Shaping a nanobody against an LprI domain protein

The target is a lysozyme inhibitor LprI N-terminal domain-containing protein from Azohydromonas, or possibly one domain of it: MVLKLSHLGAALLLAWAVGASAADIEPARCVAVLKLHSNDLAEQVKDGNAARRPELLQTLRQGAAFIGSAYLHDDLGDEDSAKDRLAAAEDEVRQLDAPQARALRTRCSTQADTLMQQAPGWQRKVVDHFAQARMKKLLQPPH

The starting binder is a 113-residue nanobody: EVQLVESGGGVVQPGGSLRLSCVASRITYKLLVMAWYRQTPGNQRDWLATIFDSGDTDYADSVKGRFTVSRDNAKNTVYLQMNSLRPEDTALYYCRDFQKGYWGQGTLVTVSS

The site combines the target's helical residues Y71, L72, E79, D80, W122, K125, V126, H129 and F130 with its loop residues G77 and D78. It offers an acidic stretch, a set of hydrophobic side chains and a positively charged lysine. Numbering runs sequentially along each chain, without an antibody scheme.

All structures and outcomes here are model predictions, untested by experiment. Each mutant is built on the current lead, the best design so far, and compared with it.

Q: What does K100R do in the binder's CDR3?

A: Predicted binding is about the same, so the starting design stays. The lysine only grazes target E79, and the arginine mutant cannot be placed with confidence.

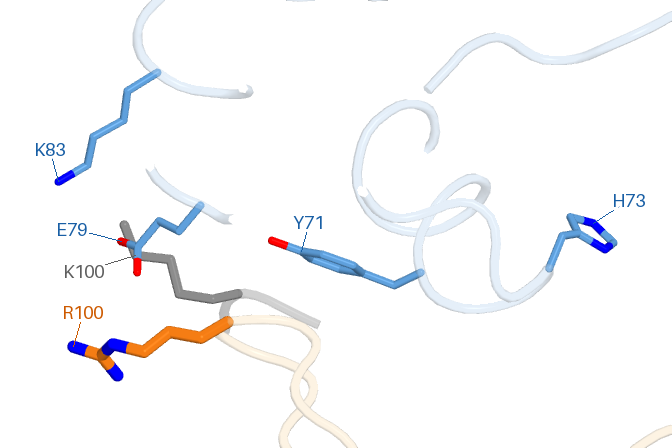
K100R near target Y71, H73, E79 and K83, with the old side chain gray, the new one orange and target residues blue. Dashes in these pictures mark polar contacts in a single prediction; a bond that most other predictions lack is treated as absent in the text.

Q: What about F52Y in CDR2?

A: Predicted affinity increases, and this becomes the current lead. Both rings lie against target K125, V126 and H129. Tyrosine keeps the aromatic surface and adds a hydroxyl, but although the pose shifts, no new contact at this position explains the gain.

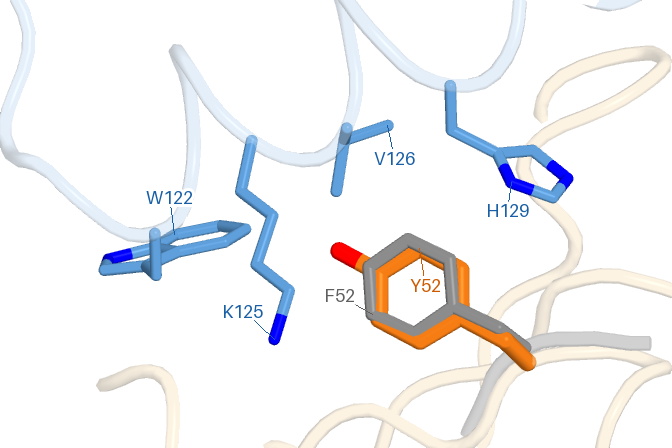
F52Y beside target W122, K125, V126 and H129.

Q: How does K100R fare alongside Y52?

A: It is predicted to bind worse and is dropped. In this lead, binder K100 rests against target E79 and forms a salt bridge with it. Arginine keeps the charge but yields no reliable pose, so its broader tip may fit less well here.

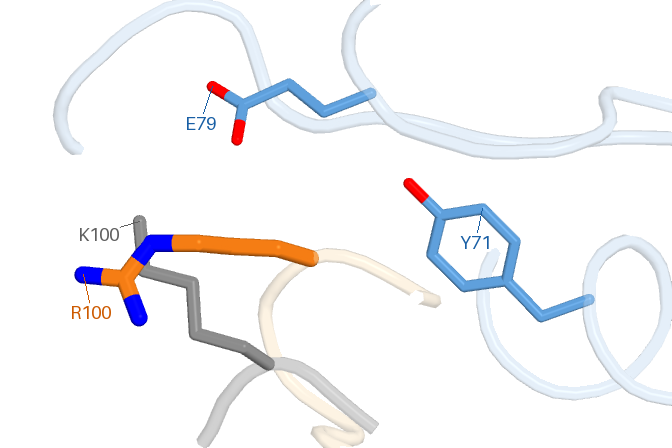
K100R with target Y71 and E79.

Q: What happens with F98L+Y102H, both in CDR3?

A: The pair comes out far ahead in the prediction, and both changes are kept. Binder F98 touches target W122, V126 and F130, while the smaller leucine touches only the last two. Binder Y102 hydrogen-bonds to target E79, whereas histidine finds no steady partner. The pose moves, and binder D58 stops packing against target K125. These losses do not explain the gain, and neither change can be credited alone.

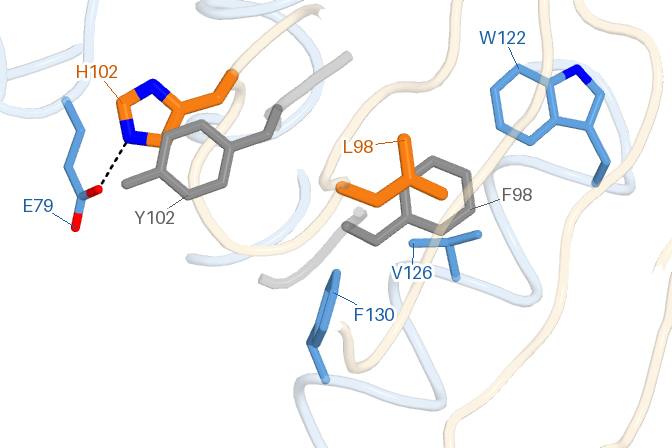
F98L+Y102H with target E79, W122, V126 and F130.

Q: What does K100R do in this altered CDR3?

A: The prediction is essentially level, and lysine stays. The pose shifts, and the lysine's packing and salt bridge with target E79 give way to an arginine that just brushes target Y71. That bridge may be dispensable in this background.

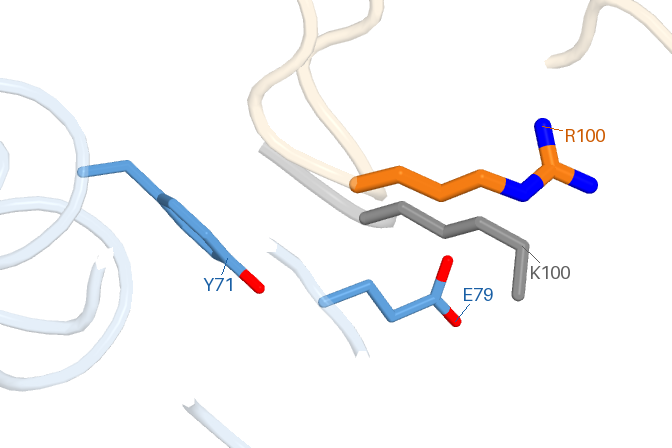
K100R shown against target Y71 and E79.

Q: How does V33S+Y52L, spanning CDR1 and CDR2, compare?

A: Predicted affinity hardly moves, and neither change is adopted. Serine contacts target F130 just as valine does. In the current lead, binder Y52 packs on target V126 and H129 and hydrogen-bonds to the V126 backbone; leucine retains only the H129 contact. As the pose shifts, binder H102 gains a hydrogen bond to target D78 and binder K100 loses its salt bridge. Gains and losses may be cancelling.

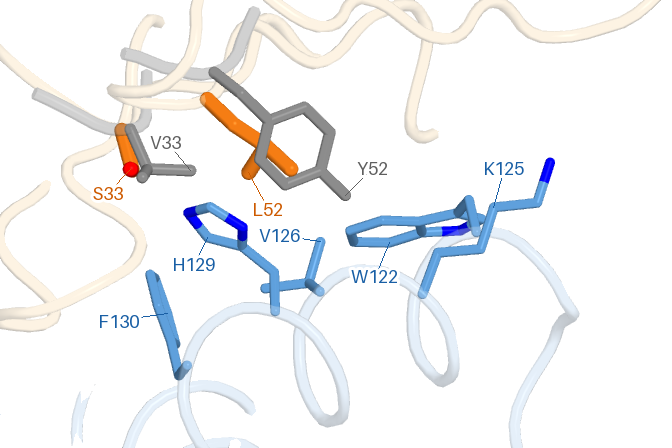
V33S+Y52L among target W122, K125, V126, H129 and F130.

Q: What is the effect of D58L in CDR2?

A: Predicted binding is much weaker, so aspartate stays. Binder D58 forms a salt bridge with target K125, and the leucine mutant has no convincing pose. Leucine cannot complement the lysine's charge, which suggests that this pairing helps anchor the binder.

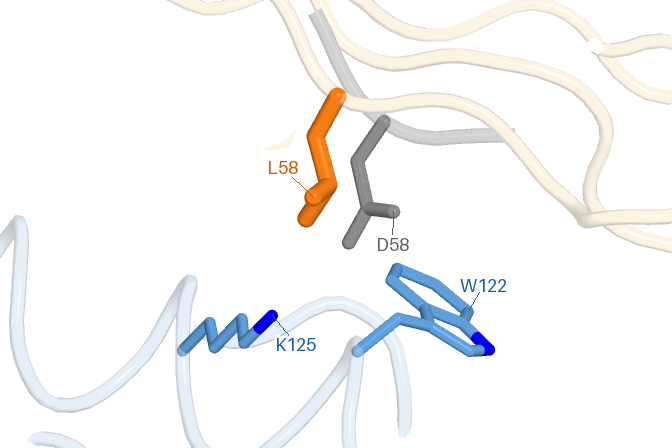
D58L next to target W122 and K125.

Q: And Y52N?

A: This mutant falls far behind in the prediction and is set aside. Tyrosine covers target V126 and H129 and bonds to the V126 backbone, while asparagine gives no dependable pose. Asparagine can make hydrogen bonds too, but it probably lacks the reach and nonpolar surface this spot needs.

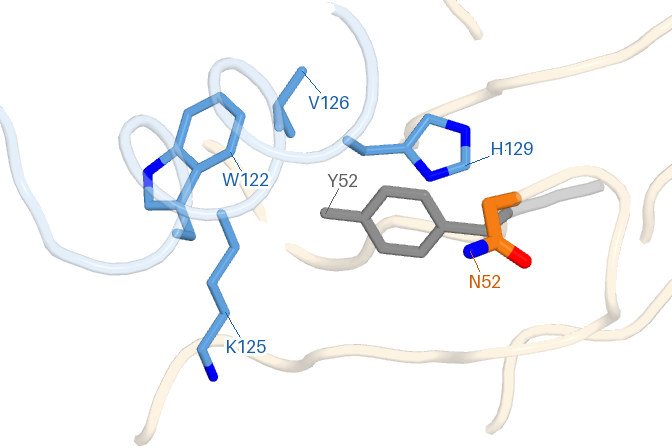
Y52N, laid onto the earlier design's pose, with target W122, K125, V126 and H129.

Q: What does R96H do at the base of CDR3?

A: It is predicted to bind better and becomes the current lead. The residue itself makes little contact: arginine skims target Y71, and histidine skims target L72. The pose shifts, however. Binder H102 now hydrogen-bonds to target D78 and rests on D80, and binder D58 packs against target K125 again, while binder K100 loses its salt bridge to target E79. The benefit is probably indirect, with the shorter side chain letting the loop settle differently.

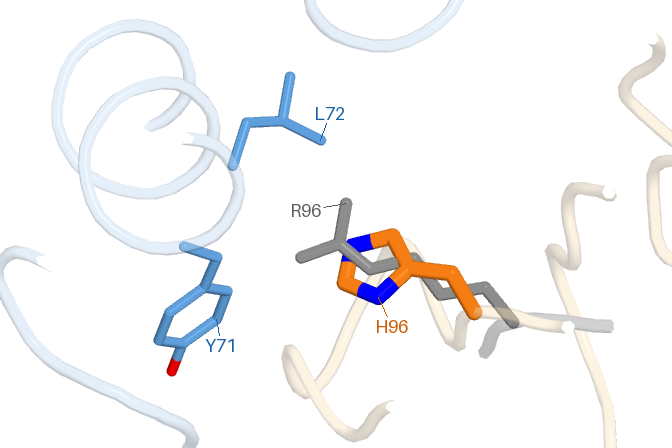
R96H near target Y71 and L72.

Q: How does L98I, a swap between isomers, turn out?

A: Predicted affinity decreases sharply, and leucine is retained. In the current lead it reaches target W122, V126 and F130, but isoleucine misses W122. Isoleucine branches closer to the backbone than leucine or phenylalanine, which may make it an awkward fit for this patch.

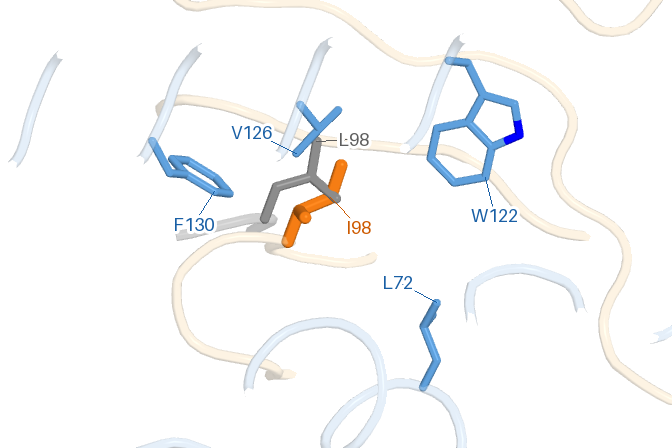
L98I with target L72, W122, V126 and F130.

Q: What happens with G101I in CDR3?

A: The mutant is far inferior by the score and is not kept. Glycine lies lightly against target Y71, G77 and D78. Isoleucine packs on Y71, but the pose shifts: binder K100 loses a backbone-to-backbone hydrogen bond with target E79, and binder H102 loses its bond and packing with target D78. The added bulk seems to pry the loop away from the acidic stretch.

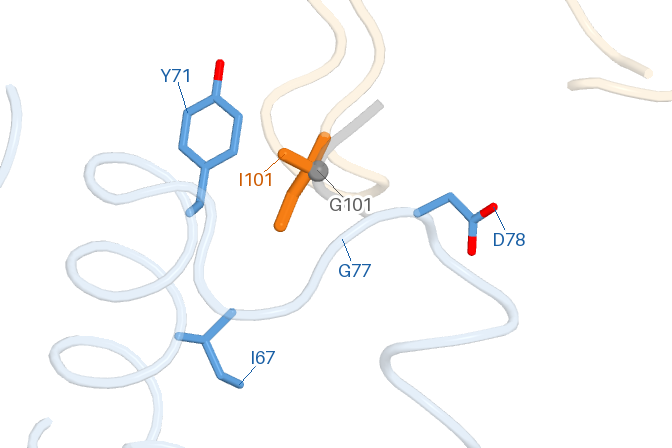
G101I beside target I67, Y71, G77 and D78.

Q: Where does Y52W land?

A: It comes out behind in the prediction, so tyrosine stays. Tryptophan covers the same target residues, K125, V126 and H129, without the hydrogen bond to the V126 backbone. Elsewhere, binder R45 gains a salt bridge with target D74, and binder W103 bonds to the backbone of target Y71. These additions apparently do not make up for the missing bond or the bulkier ring.

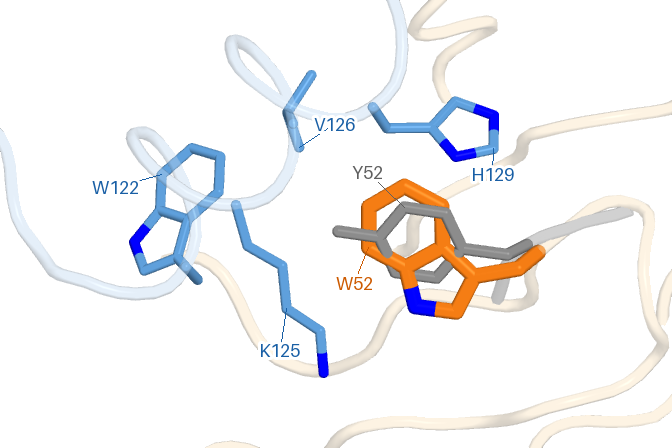
Y52W against target W122, K125, V126 and H129.

Q: What comes of K100R+G101V?

A: The pair is predicted to bind much worse, leaving the current lead in place. Arginine still packs on target E79, but the backbone bond made by lysine is gone. Valine presses on target Y71 in place of glycine's light contacts, and binder H102 loses its bond to target D78 and its packing on D80. The resemblance to G101I points toward valine, though the two changes are not separated.

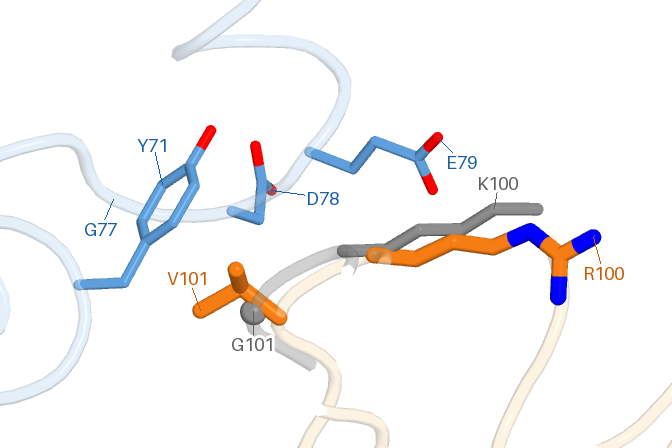
K100R+G101V with target Y71, G77, D78 and E79.

Q: What does Y52P do?

A: Predicted binding is far weaker, and the change is discarded. Tyrosine's three packing partners and its bond to the target backbone give way to a model with no trustworthy pose. Proline offers little reach and restricts the backbone, so it may distort CDR2.

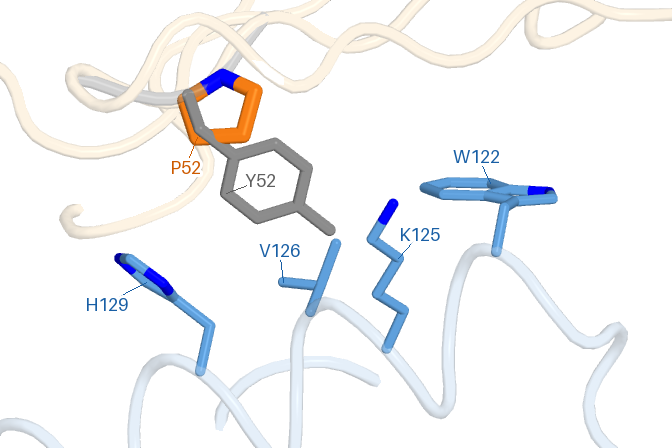
Y52P, laid onto the earlier design's pose, near target W122, K125, V126 and H129.

Q: How does G101L compare?

A: Predicted affinity drops steeply, so glycine remains. Leucine trades the light contacts with target Y71, G77 and D78 for packing on Y71. The pose shifts, binder K100 loses its backbone bond and packing with target E79, and binder H102 loses its bond to target D78. Leucine and isoleucine fare alike, suggesting that the problem is bulk or the loss of glycine's flexibility.

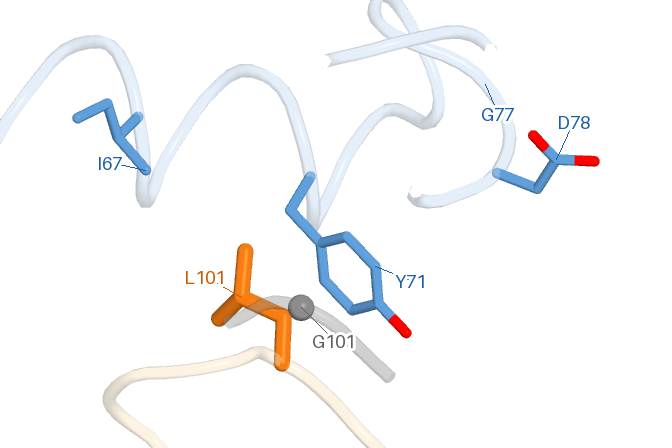
G101L with target I67, Y71, G77 and D78.

The best design overall carries F52Y+R96H+F98L+Y102H. It comes out far ahead of the start in the prediction, with a moderately confident interface.

Its sequence is: EVQLVESGGGVVQPGGSLRLSCVASRITYKLLVMAWYRQTPGNQRDWLATIYDSGDTDYADSVKGRFTVSRDNAKNTVYLQMNSLRPEDTALYYCHDLQKGHWGQGTLVTVSS

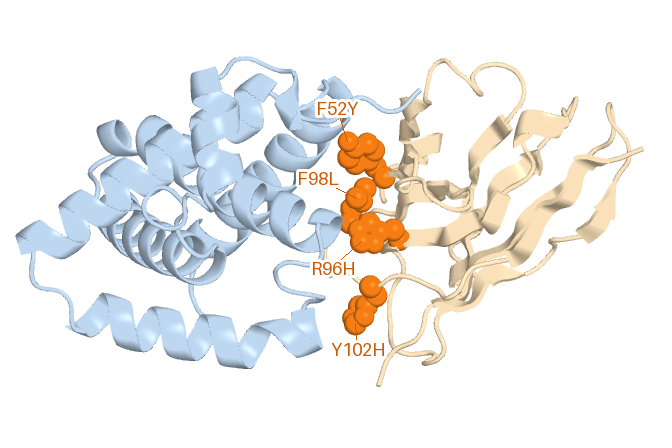
The whole final complex, with the target pale blue, the binder pale orange and the side chains that differ from the start as orange spheres.

At the target's hydrophobic patch, the predictions favor well-fitted nonpolar side chains. Binder L98 spans target W122, V126 and F130, supported by binder W47 on W122 and binder V33 and Q99 on F130. In CDR2, they favor tyrosine at 52, covering target K125, V126 and H129 and bonding to the V126 backbone. They also favor aspartate at 58 to pair with target K125. Binder D53 adds a hydrogen bond to target H129, though it is never varied.

Along the acidic stretch, the predictions favor a close-fitting CDR3, with histidine over arginine at 96 and glycine at 101. That arrangement has the binder's K100 backbone bonded to target E79 and its H102 bonded to target D78. Binder E1 remains near the like-charged target D78 and D80, a possible liability left unexplored.

The changes to avoid, going by the predictions, are large hydrophobic side chains at binder position 101, isoleucine at 98, leucine at 58, and asparagine, proline or tryptophan at 52. Arginine at 100 brings no predicted gain in any background tried.